The surface our binder covered lies on YtrA, an HTH-type transcriptional repressor from Lysinibacillus. It takes in the start of the chain, a long loop, parts of the neighbouring helices and a little of one strand, and it mixes hydrophobic side chains with charged ones.

The target sequence: MLPIQIDTNSPLLLYMQVGNQLIEQIAKGHIQDNEMLPSIRNMAQDIGINIHTVSKSYRELEKKAIIKMENRLKATVIARSNRRLDETQLHHLELSIKNMIMEAYVMGYSKKQIKQYITKVLDQVQ

The starting binder, a nanobody: EVQLVESGGGVVQPGGSLRLSCVASRIKKLMRFVAWYRQTPGNQRDWLATINKGMPPEYADSVKGRFTVSRDNAKNTVYLQMNSLRPEDTALYYCRDFTYNYWGQGTLVTVSS

Backbone model:
Amino acid sequence: MLPIQIDTNSPLLLYMQVGNQLIEQIAKGHIQDNEMLPSIRNMAQDIGINIHTVSKSYRELEKKAIIKMENRLKATVIARSNRRLDETQLHHLELSIKNMIMEAYVMGYSKKQIKQYITKVLDQVQ
Amino acid sequence: EVQLVESGGGVVQPGGSLRLSCVASRIKKLMRFVAWYRQTPGNQRDWLATINKGMPPEYADSVKGRFTVSRDNAKNTVYLQMNSLRPEDTALYYCRDFTYNYWGQGTLVTVSS
């Protein structure tokens, strides 16, 4: 199974699909600190999508301080100990988590179901 | 069902050399991004080296200058040349192609006098 799977039937934009799956691989420890990612060109060729879509995905990861880009070509995972979010980024992340939980509850999930799913996801991280 | 196959492991004396190979079974598609890892019992896999097609290879500090990764695109094979081997290099060695996301069984390298 490829580490990056594109679903053209998904409402999620392609660059988000790439970015989200890379974050998952890093969170699970399958891609380690300081490890180099595929180049934008190699990734685009391997998963069969536009090079600009991959570039946008990598740029978004760089904005989140998950990766660093050298010479716009070499992408490397920033070590977890060196990942730093400013106060604004932390606030936005916390708000996003709050909003997802509140929406799930309003949509009909019980508090117990929400807790169980969050626990299940956390059990997958490194 | 694609699998990466590591080979070339064995027993060697300190200071010796080995060349490991990484080949994908049943693949016609070129391996564009390959990384090498090693693992000792009870520990996580340690990243060692990465080769991206079209870019210089990168190495972990622990092996830089002693290990060299290279590729042979005609054979769709990636190599890890290991020189100046030390007892602490004893481990199970794995390759991973990012596109196929498979871990093989690994190849055992034992460095002992």

Numbering runs sequentially along each chain, rather than by an antibody scheme. All the structures and effects on binding came from a prediction model, so take them as presumably reasonable guesses, not measurements. Every substitution was made in the binder, on the best design up to that point, which I'll call the parent.

## P56I and E58D

P56I with E58D against the parent, in predicted binding: a large advantage to the parent. Both positions lie in CDR2, where P56 had only grazed target M36, while E58 lay against M36 and formed a salt bridge with target K74. The variant could not be placed reliably, and either substitution might have been responsible.

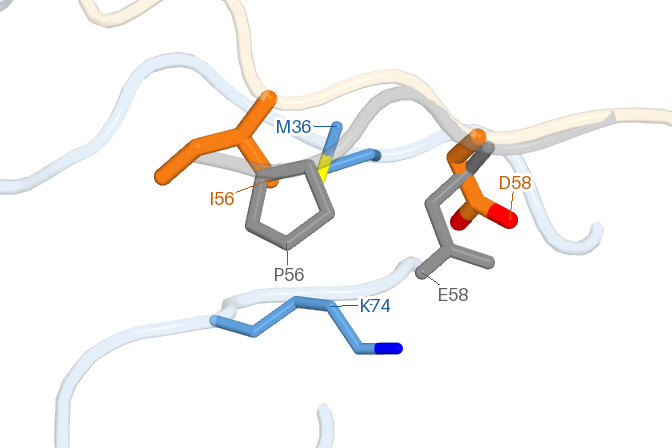
P56I and E58D laid onto the parent's pose near target M36 and K74, with old side chains gray, new ones orange and target residues blue. Here and below, any dashes link polar atoms that lie close in one sampled model; the discussion ignores those that don't recur across predictions.

## E58S and F98Y

Seemingly, the E58S, F98Y variant's predicted affinity was about the same as the parent's. Serine gave up the salt bridge to target K74. In CDR3, F98 had nestled among target P3, L22, I31, P38 and M43; tyrosine instead rested on L37 and P38 and hydrogen-bonded to E35. Binder N101 also reached target L2, so gains may have offset losses. We kept the parent.

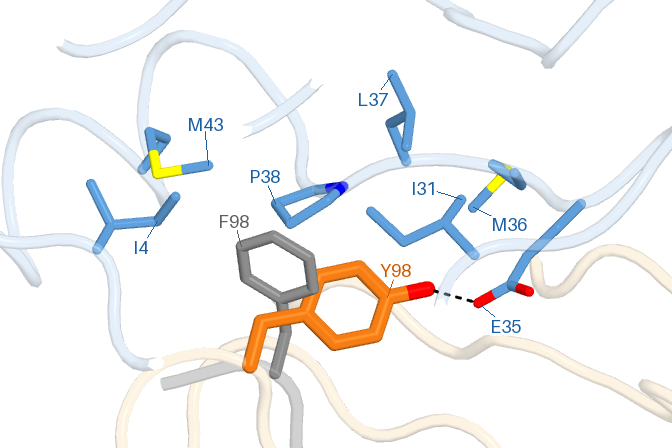
F98Y with target I31, E35, L37, P38 and M43.

## N52D and T99Y

With N52D and T99Y engineered in, the target was predicted to find the binder a tighter partner. D52, in CDR2, kept hydrogen bonds to target S39 and N42, though with less contact along M36 to P38. In CDR3, Y99 preserved threonine's hydrogen bond to target D46 and traded L2 for M43 and I47. Covering that hydrophobic helix face with a ring plausibly helped, but the substitutions were not separated. Both were carried forward.

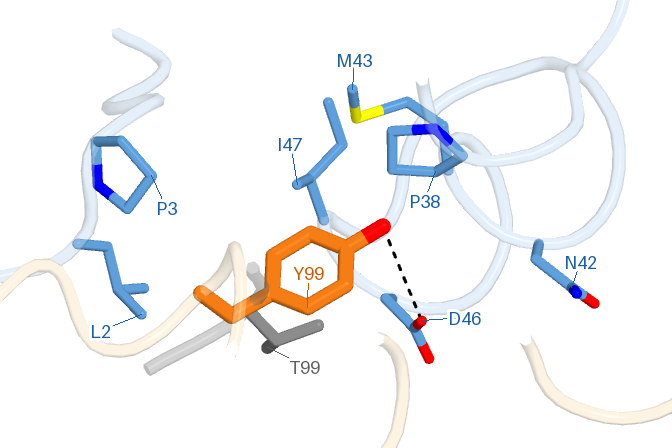
T99Y with target L2, M43, D46 and I47.

## E58Y and R96N

Built from this new parent, the E58Y, R96N variant was predicted to be much the weaker binder. It removed the charges that had paired E58 with target K74, and R96, in CDR3, with target E35. R96 had also hydrogen-bonded to the backbone of target H30. No trustworthy pose emerged to show which change mattered.

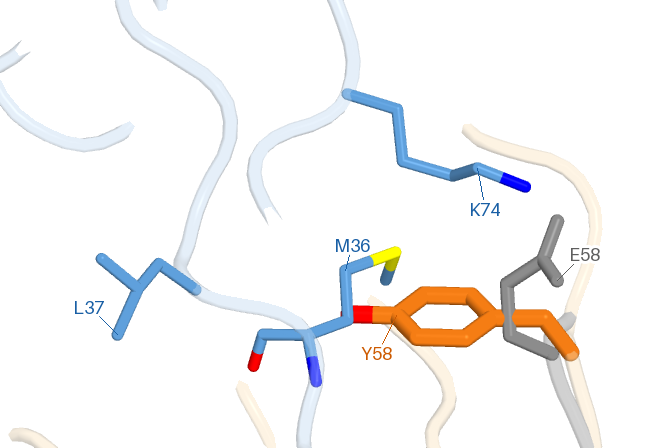
E58Y laid onto the parent's pose, beside target M36, L37 and K74.

## Y102F

The Y102F variant was predicted to bind about as tightly as the parent. This CDR3 tyrosine had merely brushed target M1, and phenylalanine made no lasting contact. The hydroxyl apparently contributed little, and the parent stayed.

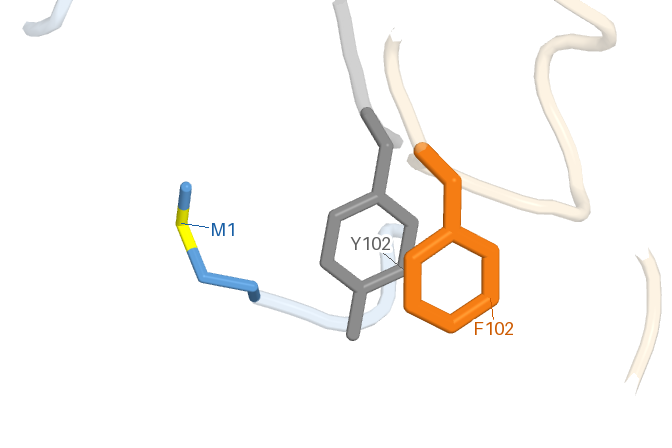
Y102F near target M1.

## R96N and Y102P

R96N with Y102P against the parent, in computed binding: a tie, so neither was kept. N96 lost arginine's links to target H30 and E35, and P102 had no steady partner. Since R96N was tolerated here, suspicion for the earlier setback shifted toward E58Y, or toward losing both charge pairs at once.

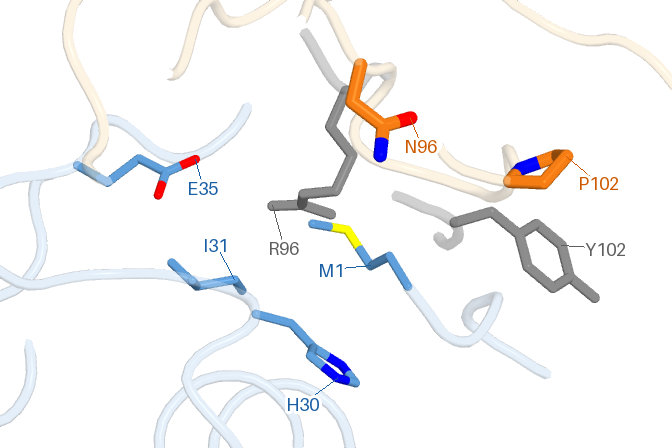
R96N and Y102P with target M1, H30, I31 and E35.

## T50V and D52R

The modelled affinity of the T50V, D52R variant was far lower than the parent's. In CDR2, T50 had touched target M36, and D52 had hydrogen-bonded to target N42 and the S39 backbone. A long, positive arginine may not fit where short asparagine and aspartate did, but without a credible pose, valine could not be cleared either.

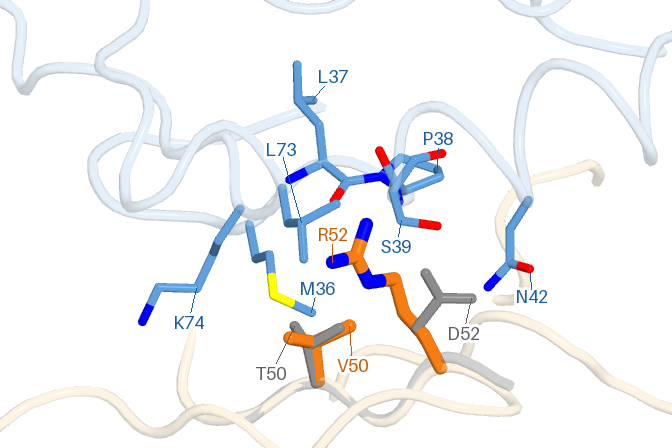
T50V and D52R laid onto the parent's pose, near target M36, S39 and N42.

## P56N

With P56N engineered in, the target was expected to find the binder a tighter partner, and this variant became the parent. Neither proline nor asparagine held a steady contact with the target. Elsewhere, binder W47 picked up target M36 as T50 left it, and D52 lost its bond to the target S39 backbone. These shifts don't clearly explain the gain; perhaps removing proline let CDR2 settle differently.

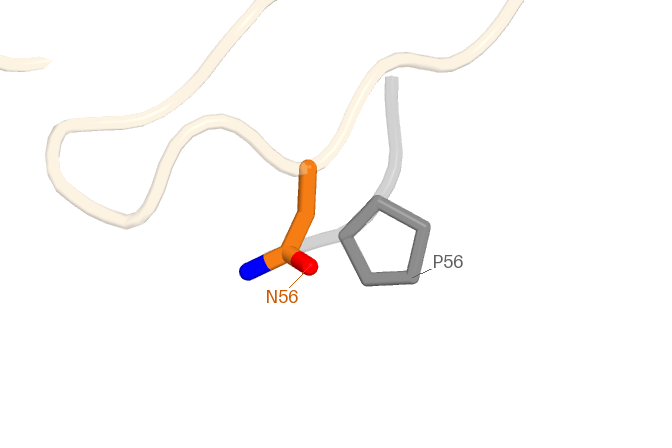
P56N, with the old binder laid onto the new pose and no target residue close enough to draw.

## E58D

The E58D variant was built from that parent and was predicted to be neither stronger nor weaker. Although shorter, aspartate still touched target M36 and paired with K74. That cast suspicion on P56I in our first variant, though the background had since changed. Glutamate stayed.

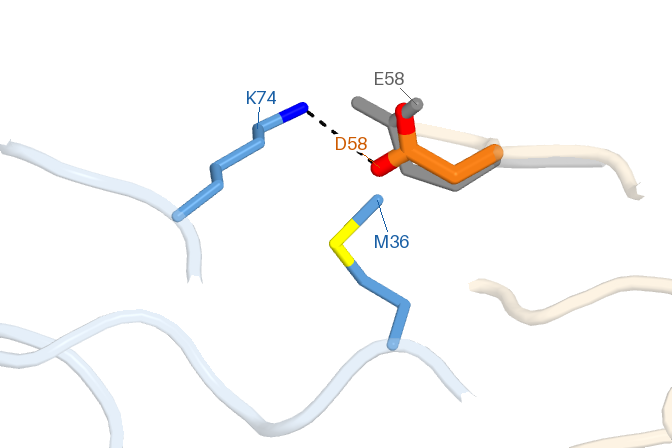
E58D with target M36 and K74.

## Y99Q

The Y99Q variant was predicted to bind far less tightly than the parent. Tyrosine had spread across target P38, M43, D46 and I47 while hydrogen-bonding to D46; with glutamine, the model found no convincing arrangement. Glutamine can hydrogen-bond too, so this lone substitution suggested that the broad ring was what mattered in this parent.

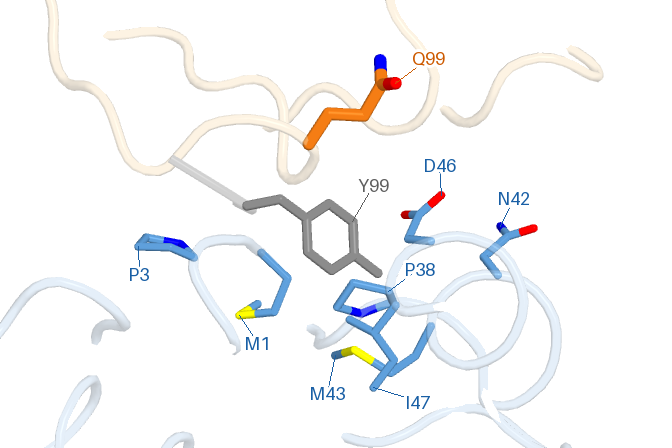
Y99Q with target P38, M43, D46 and I47.

## K29R and F33T

K29R with F33T against the parent, in predicted binding: the parent by a wide margin. Within CDR1, K29 had no regular partner, whereas F33 covered target M36, L37 and P38. The variant's placement was uncertain. Shrinking that ring to threonine seems the likelier cause, although it was not tested alone.

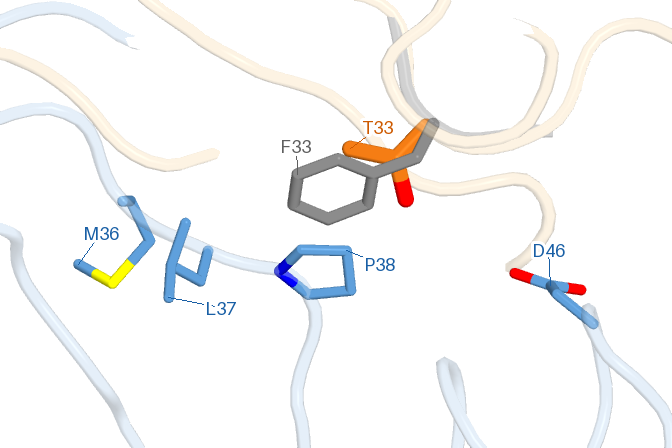
F33T laid onto the parent's pose, beside target M36, L37 and P38.

## K53N

The K53N variant's computed affinity seemed the same as the parent's. This CDR2 lysine had formed a salt bridge with target D46, and asparagine put nothing in its place. Exposed charge pairs often add little because water competes for them, which may have applied here. We retained lysine.

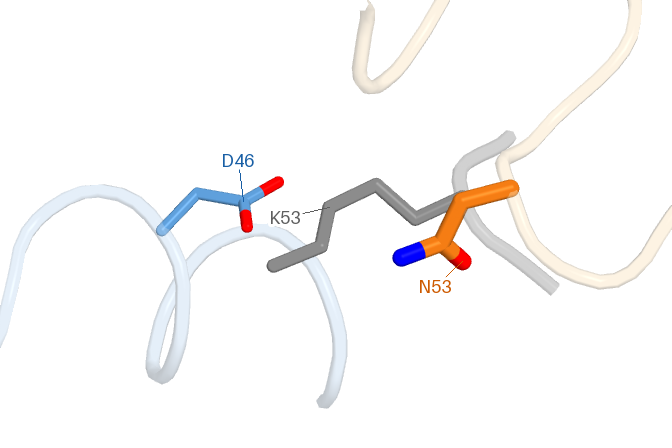
K53N near target D46.

## F98W and Y100P

With F98W and Y100P introduced, the target was predicted to find the binder a much looser partner. W98 kept most of phenylalanine's hydrophobic neighbours and hydrogen-bonded to target E35, but left M43. Y100 had leaned on target L2, which proline scarcely reached. Between them, binder Y99 lost target I47 and its hydrogen bond to D46. A bulkier ring, a constrained backbone or both may have displaced CDR3.

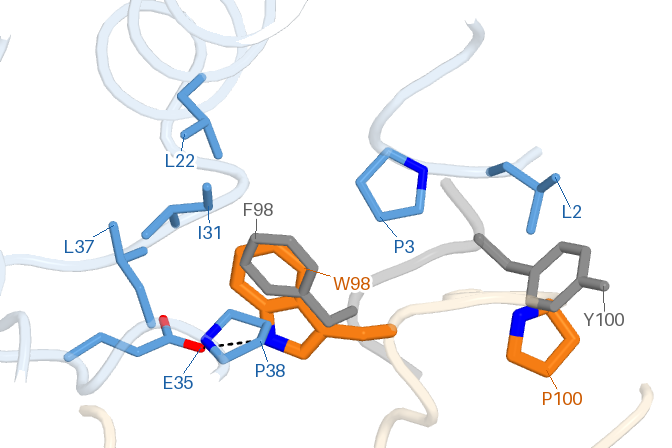
F98W and Y100P with target L2, P3, L22, I31, E35, L37 and P38.

## F98Y and Y99S

The F98Y, Y99S variant came out as by far the weaker binder in prediction. It altered both rings that met target M43, and yielded no dependable pose. F98Y had been tolerated in another pairing, while Y99Q alone had been costly, so I would suspect serine, which is too small to span target M43 and I47.

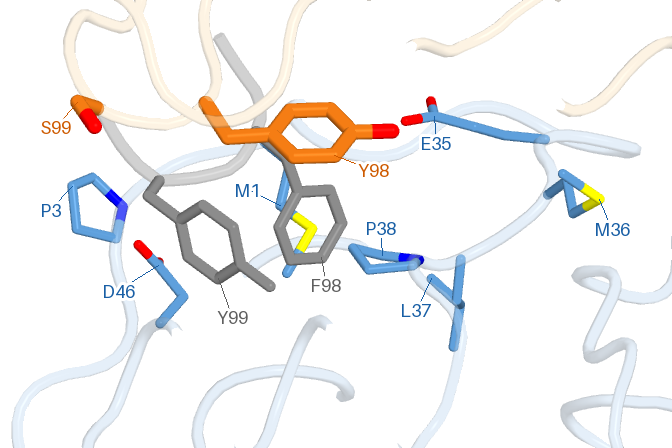
F98Y and Y99S with target E35, L37, P38 and D46.

## F33Y and N101S

The F33Y, N101S variant was predicted to bind more tightly than the parent, and both substitutions were carried forward. Y33 kept a ring against target L37 and P38 while hydrogen-bonding to the backbone of M36 and L37. In CDR3, S101 exchanged asparagine's hydrogen bonds with target M1 and H30 for bonds to Q25 and the L2 backbone. Either set of new polar contacts could have supplied the gain.

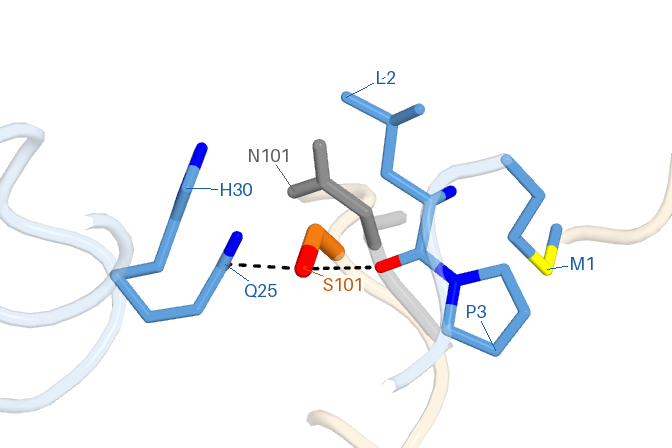
N101S with target M1, L2, Q25 and H30.

## F98W and S101D

F98W with S101D against the parent, in modelled binding: advantage to the parent. Tryptophan again reached target E35, this time leaving L37. D101 turned to target M1, abandoning L2, Q25 and H30, and binder framework residue W103 also lost H30. Both tryptophan variants had now fared worse, but each carried a second substitution, so the blame remained unresolved.

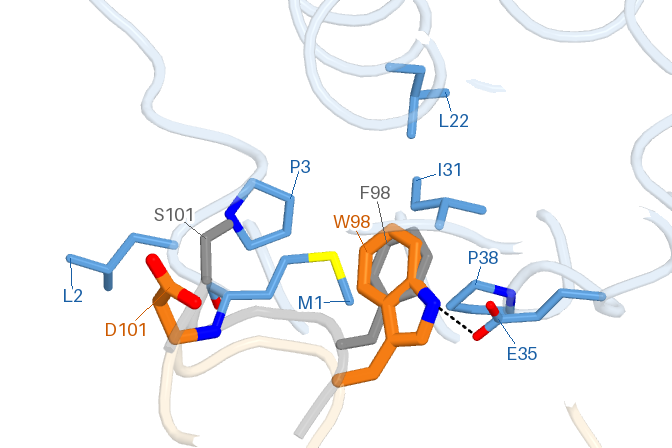
F98W and S101D with target M1, L2, L22, I31, E35 and P38.

## What the target wants

The best design carried F33Y, N52D, P56N, T99Y and N101S. Its predicted binding was far better than the starting binder's, with moderate confidence in the modelled interface.

Its sequence: EVQLVESGGGVVQPGGSLRLSCVASRIKKLMRYVAWYRQTPGNQRDWLATIDKGMNPEYADSVKGRFTVSRDNAKNTVYLQMNSLRPEDTALYYCRDFYYSYWGQGTLVTVSS

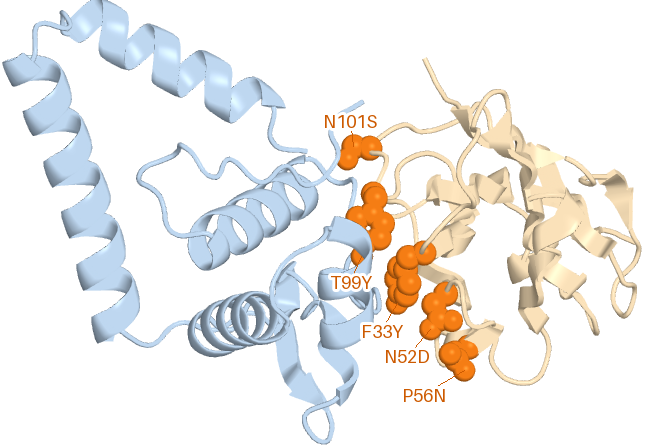
The final complex, with the target pale blue, the binder pale orange and side chains that differ from the start as orange spheres.

The predictions favored an interface built on aromatic binder residues: phenylalanine at 98 among target L22, I31, L37, P38 and M43, tyrosine at 99 across M43, D46 and I47, and tyrosine at 33 on L37 and P38. The case for 99 was the most direct. Short polar side chains suited binder position 52, beside target N42, and 101, beside target Q25, while asparagine beat proline at 56 without touching the target. Framework residues Y37, R45 and W47 lay along target Q32, E35 and M36, but were never varied.

The salt bridges from binder positions 53, 58 and 96 each looked dispensable in at least one variant, and 102 was tolerant. The predictions argued against glutamine or serine at 99. More tentatively, since these all came in pairs, they argued against threonine at 33, arginine at 52, isoleucine at 56, tyrosine at 58, tryptophan at 98, proline at 100 and aspartate at 101.